The target is an XRE family transcriptional regulator from Alphaproteobacteria.

Target sequence: MTPFGYKMRQLRADKNVTQQQQADFLGVSKAYISALENGARGKPSTVLVDQICVWLGLIWDDAEELKRLATLSHPKPTIDVRKHTPDAVMLANMMAQNIERLDDQDCRLLLTALEKRLR

Starting binder sequence: MRSREQAVAYLVKVFHRMYRETGDEELARRTMAAMAEGDPELFDELERRFLELVEEYEAERAAEQ

Predicted structure:
Amino acid sequence: MTPFGYKMRQLRADKNVTQQQQADFLGVSKAYISALENGARGKPSTVLVDQICVWLGLIWDDAEELKRLATLSHPKPTIDVRKHTPDAVMLANMMAQNIERLDDQDCRLLLTALEKRLR
Amino acid sequence: MRSREQAVAYLVKVFHRMYRETGDEELARRTMAAMAEGDPELFDELERRFLELVEEYEAERAAEQ
């Protein structure tokens, strides 16, 4: 489940709408929406996210949060470290090689640390 | 401070971005109709302002050719 997919399910529950209603509005299949939520069809396009936000009544900060989560929902993110320090190169490669060995608590700790540094 | 007028202005820009990204005016208008369901005054205002932006955009593109 991607961050976008998790948030999408929460928003549909909060608004008391179904995945089928969303599919009908967007002009796509339920299967397509499920695939986006699970990351099987890549990150959602900006236009698609805009349509979803408008349909759900999300504007300003609420719309920006969903858009942010969509950018963090690419199933195969790439990191170009060619112009970075040895530590940055090592960090990117250790993440790529070991992400499957990290449990949810490990990931939460690393996310928190990263977010703190980026403030 | 945010008002109805500010919210409308925000939404018009979102619908215009949909048009600019896709070239599909009907996509933007269908999205607008669904969002403004049950509020015909809101829909009329959004549509009017959206179409004004579309016409200005298309006139600028034509003049650049």

All structures and effects on binding described here were computed, and none has been tested by experiment.

Round 1 combined the binder mutations E21->A and T31->G, and predicted binding was reduced. E21 had rested against the target's V47, and T31 against its F25, Q51 and V54. The smaller replacements only grazed V47, F25 and V54, a loss that a new contact between binder M35 and target G57 apparently could not offset. The starting design remained the baseline.

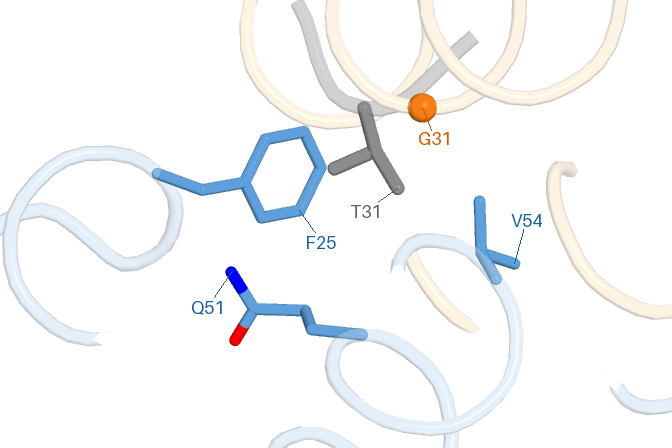
T31->G near target F25, Q51 and V54, with the old side chain in gray, the new in orange and target residues in blue. Only one of the repeated predictions is pictured each time, with dashes for its possible hydrogen bonds; the discussion ignores those that don't recur across predictions.

In round 2, R17->Y with L27->F gave a poorer predicted binder. R17 had formed a salt bridge with target D50, while L27 lay against target Q51. Tyrosine cannot supply that positive charge, but the mutant could not be placed reliably on the target, so its contacts were unknown.

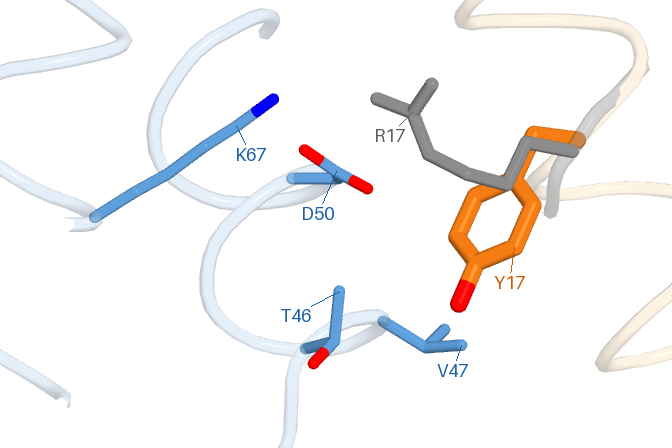
R17->Y with target T46, V47, D50 and K67.

Round 3 tested Y10->F alone, and predicted affinity fell sharply. Y10 had packed against target I59 and W60, whereas the mutant had no dependable binding geometry. Phenylalanine keeps the ring and lacks only the hydroxyl, which suggests that this polar group mattered, although the starting contacts did not show why.

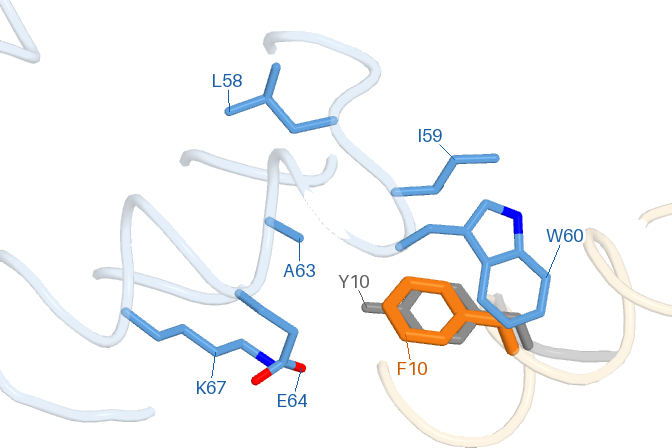
Y10->F among target L58, I59, W60, A63, E64 and K67.

Round 4 made T31->G by itself, and the design scored below the baseline. No trustworthy complex emerged. Glycine removes the side chain that had met target F25, Q51 and V54, and it also tends to destabilize helices, so either effect could have contributed.

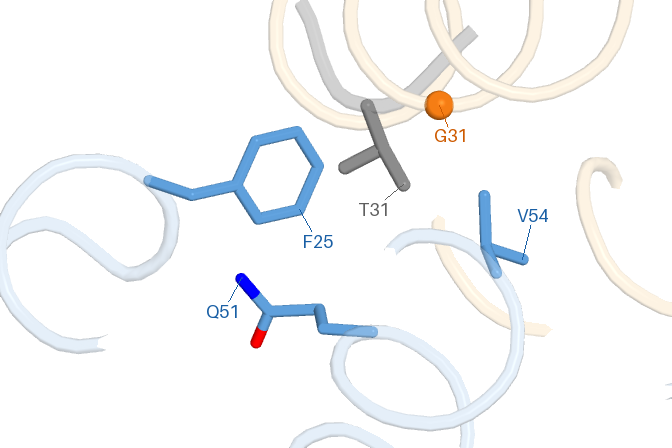
T31->G beside target F25, Q51 and V54.

Round 5 brought together F15->R, M18->H and M35->Y, and predicted binding was greatly reduced. F15 and M35 had both touched target V54, and M18 had lain across target D50 and Q51. More polar side chains may have suited this packing poorly, but the mutant's placement was uncertain and no single mutation could be blamed.

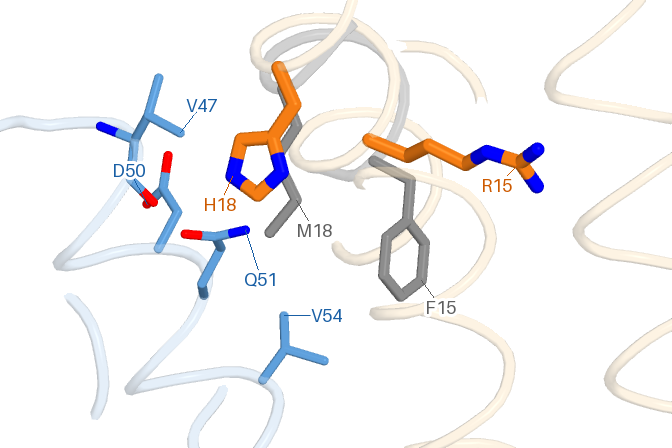
M18->H and F15->R with target V47, D50, Q51 and V54.

With A7->M in round 6, predicted binding was essentially unchanged. Alanine had contacted target W60, and the longer methionine reached I59 as well. However, binder L11 lost its own contact with I59, so the gain and loss may have canceled. The mutation was not kept.

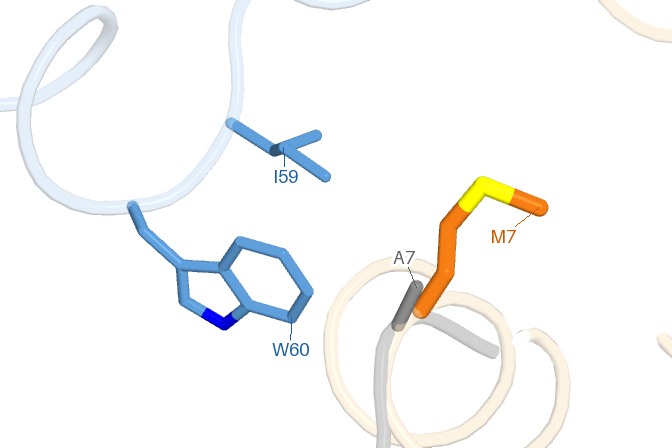
A7->M next to target I59 and W60.

Round 7 paired M18->T with L27->R and produced a much poorer predicted binder. Both original residues had met target Q51, and M18 also D50. The new contacts could not be established, though threonine, being short and branched, might lack methionine's reach.

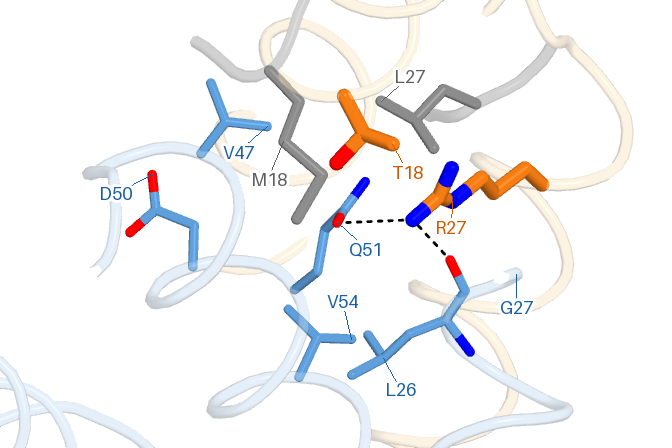
L27->R and M18->T near target L26, G27, V47, D50, Q51 and V54.

In round 8, V8->I, T31->G and R61->E together scored below the baseline. Neither V8 nor R61 had contacted the target consistently, and the modeled complex was unreliable. Losing the threonine, already unfavorable alone, was a plausible cause.

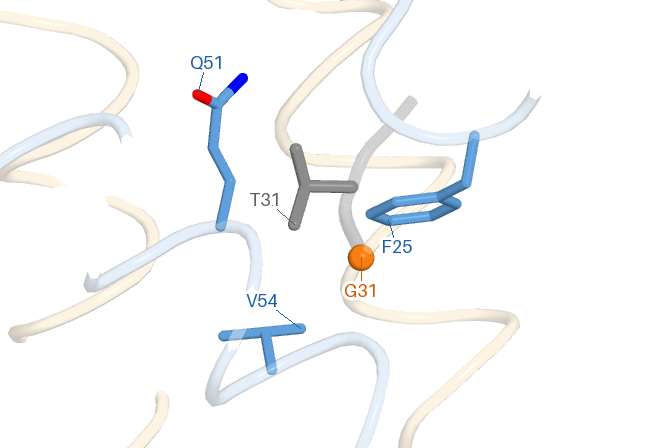
T31->G facing target F25, Q51 and V54.

Round 9 introduced T22->E, L27->T and M35->V, and predicted affinity fell. The original residues had contacted target V47, Q51 and V54, respectively. Putting a charge beside nonpolar V47 while shortening two side chains might have loosened the fit, but no clear arrangement was available to confirm this.

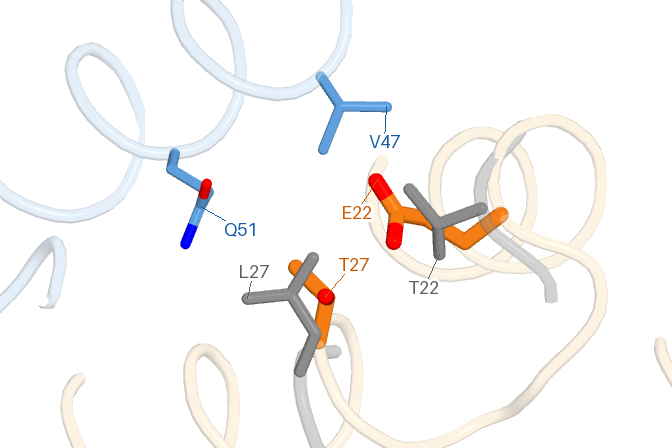
L27->T and T22->E with target V47 and Q51.

After R2->Q, L11->F and L27->M in round 10, predicted binding was reduced. R2 had touched target W60 and formed a salt bridge with D61, which neutral glutamine cannot do. Phenylalanine added bulk where L11 had met target I59. With the binder's position in doubt, the cause stayed unresolved.

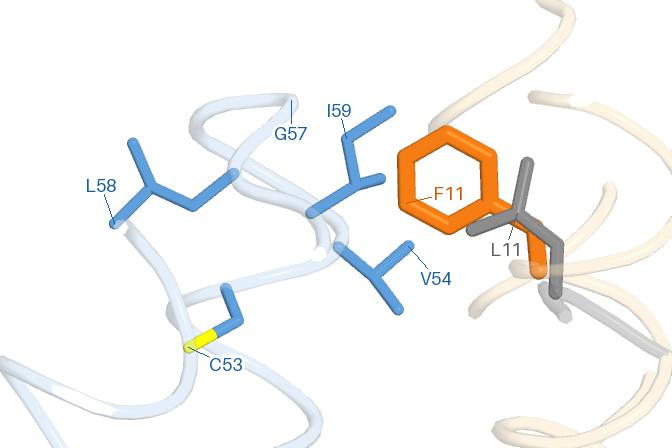
L11->F among target C53, V54, G57, L58 and I59.

Round 11 tried R17->D with L27->M and scored about level with the baseline. D17 made no lasting target contact, and M27 only brushed target V47 and Q51. The salt bridge to target D50 was gone, but so was arginine's closeness to the positive target K67, which may have compensated. The starting design was retained.

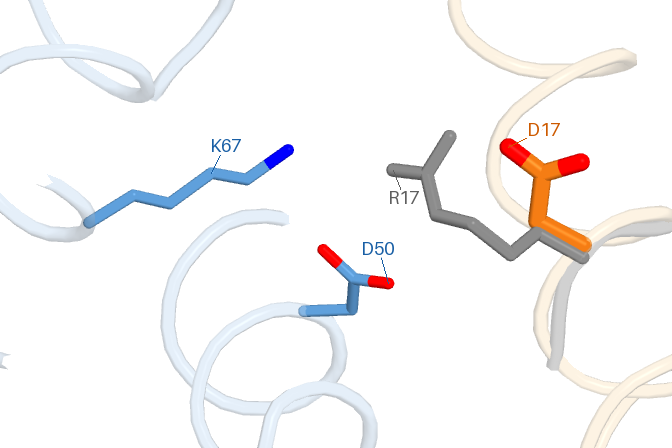
R17->D with target D50 and K67.

Round 12 combined T31->N and M35->W, and predicted affinity rose. N31 kept only target V54 of the threonine's former partners. W35, however, extended beyond V54 to G57 and I59 in the target's loop. Its broad ring plausibly covered that surface better than methionine, though neither mutation was tested alone. Both entered the baseline.

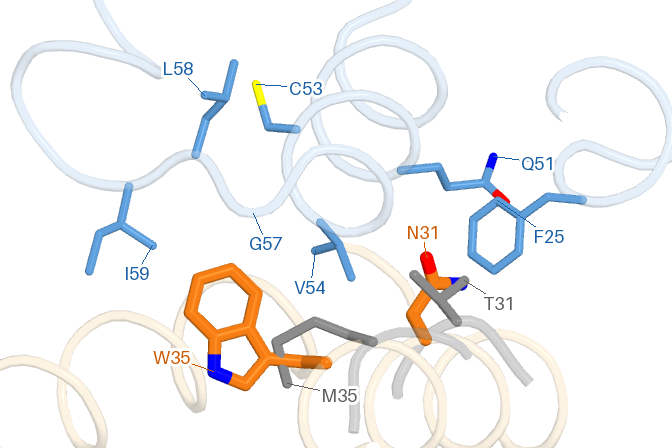
T31->N and M35->W with target F25, Q51, C53, V54, G57, L58 and I59.

In round 13, V14->F and L27->Q scored far below this new baseline. V14 had sat against target D50, where an aromatic ring may have been too large. This remained a guess, because the mutant could not be positioned with confidence and position 27 had changed too.

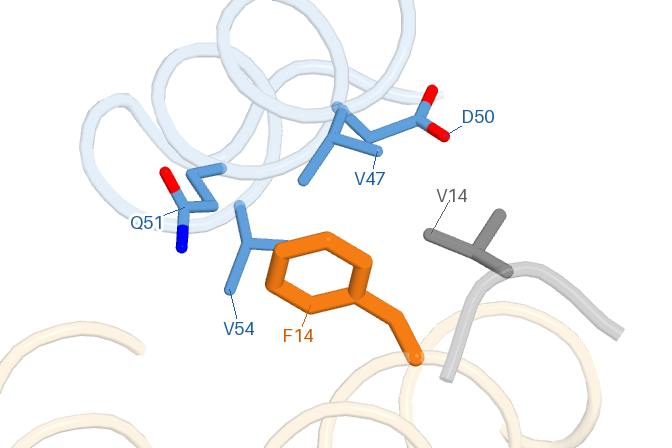
V14->F near target V47, D50, Q51 and V54.

Round 14 made L11->M, A34->V and R61->K, yielding a better predicted binder. M11 preserved the contact with target I59, V34 added target V54 to alanine's contact with F25, and position 61 still had no steady partner. Elsewhere, binder Y10 gained a hydrogen bond to target E64, while W35 lost its packing against target V54, G57 and I59. The extra nonpolar contact and hydrogen bond may have outweighed that loss. All three mutations were carried forward, their separate contributions unknown.

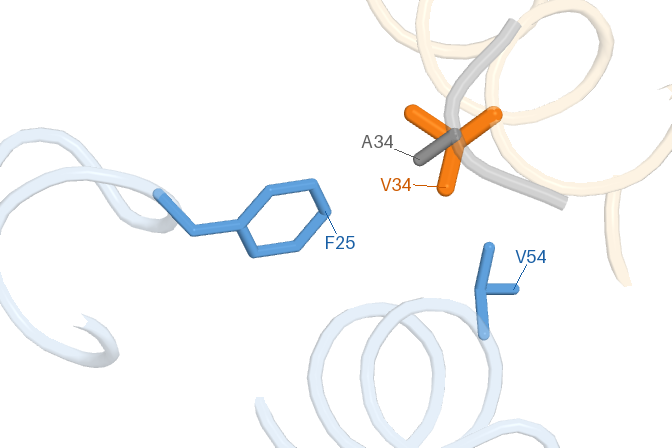
A34->V beside target F25 and V54.

With E21->R and L27->V in round 15, predicted binding was reduced, and both were dropped. R21 lay against target V47 as glutamate had. L27 had by then only skimmed target V47 and Q51, and V27 skimmed Q51 alone. These small contact differences did not explain the result.

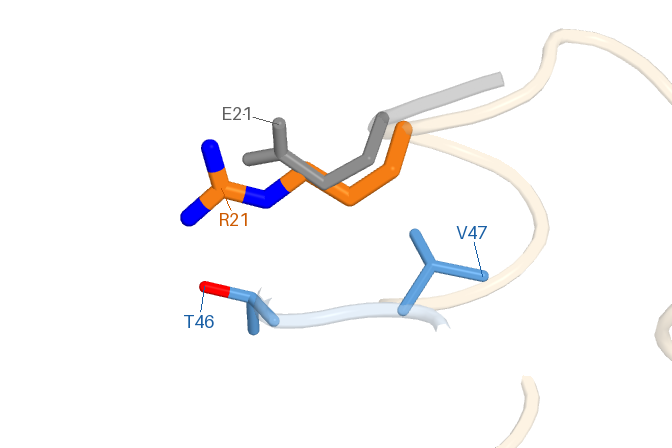
E21->R with target T46 and V47.

Round 16 returned to A7->M, and predicted binding improved. Alanine had made only glancing contact with target I59 and W60, whereas methionine settled against I59. Binder W35 also regained target V54 and G57 and picked up L58. The mutation was kept. Since it had been neutral in round 6, its benefit seemed to depend on the intervening changes, perhaps the flexible M11 one helical turn away.

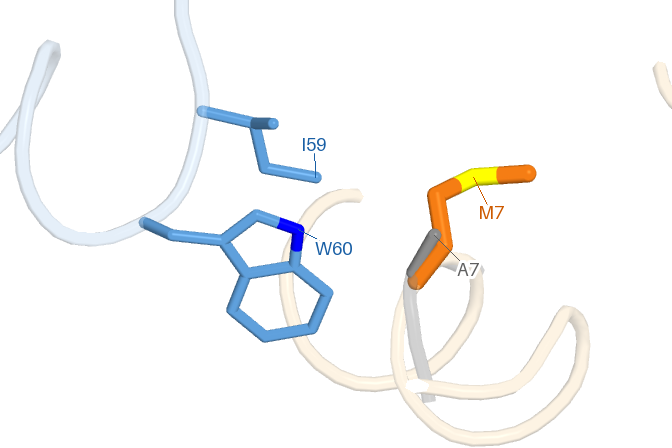
A7->M alongside target I59 and W60.

The best design carried A7->M, L11->M, T31->N, A34->V, M35->W and R61->K. It was a far better predicted binder than the start, and its interface was modeled with confidence.

Final binder sequence: MRSREQMVAYMVKVFHRMYRETGDEELARRNMAVWAEGDPELFDELERRFLELVEEYEAEKAAEQ

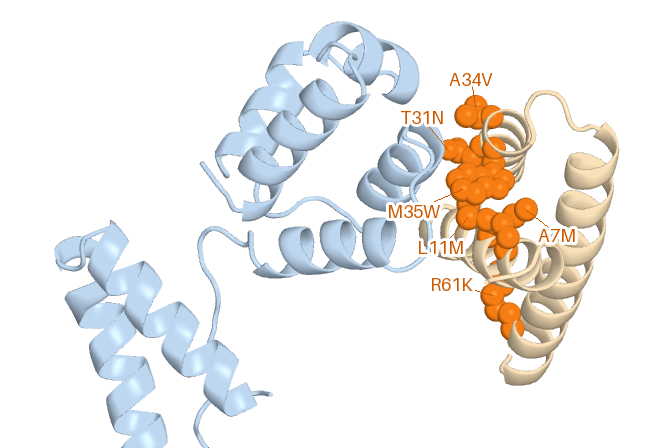
The whole final complex, with the target in pale blue, the binder in pale orange and side chains that differ from the start as orange spheres.

For this target, the predictions favored nonpolar coverage of F25, V54 and the loop from G57 to W60. On the binder's first helix, that meant methionines at 7 and 11 against target I59, and a tyrosine at 10 that packed against I59 and W60 and hydrogen bonded to E64. Binder R2 and Q6 also leaned on W60. On the second helix, the favored combination was N31 on target V54, a compact hydrophobic V34 on F25 and V54, and a large aromatic W35 spanning V54 and the loop. Binder V14 and M18 covered target D50, with M18 reaching Q51, while binder E21 and T22 met target V47. The salt bridge from binder R17 to D50 persisted but appeared dispensable.

The predictions argued most directly against removing the hydroxyl at binder position 10 or placing glycine at 31. More tentatively, because these mutations came in combinations, they disfavored a bulky ring at 14 and shorter, more polar side chains at 18.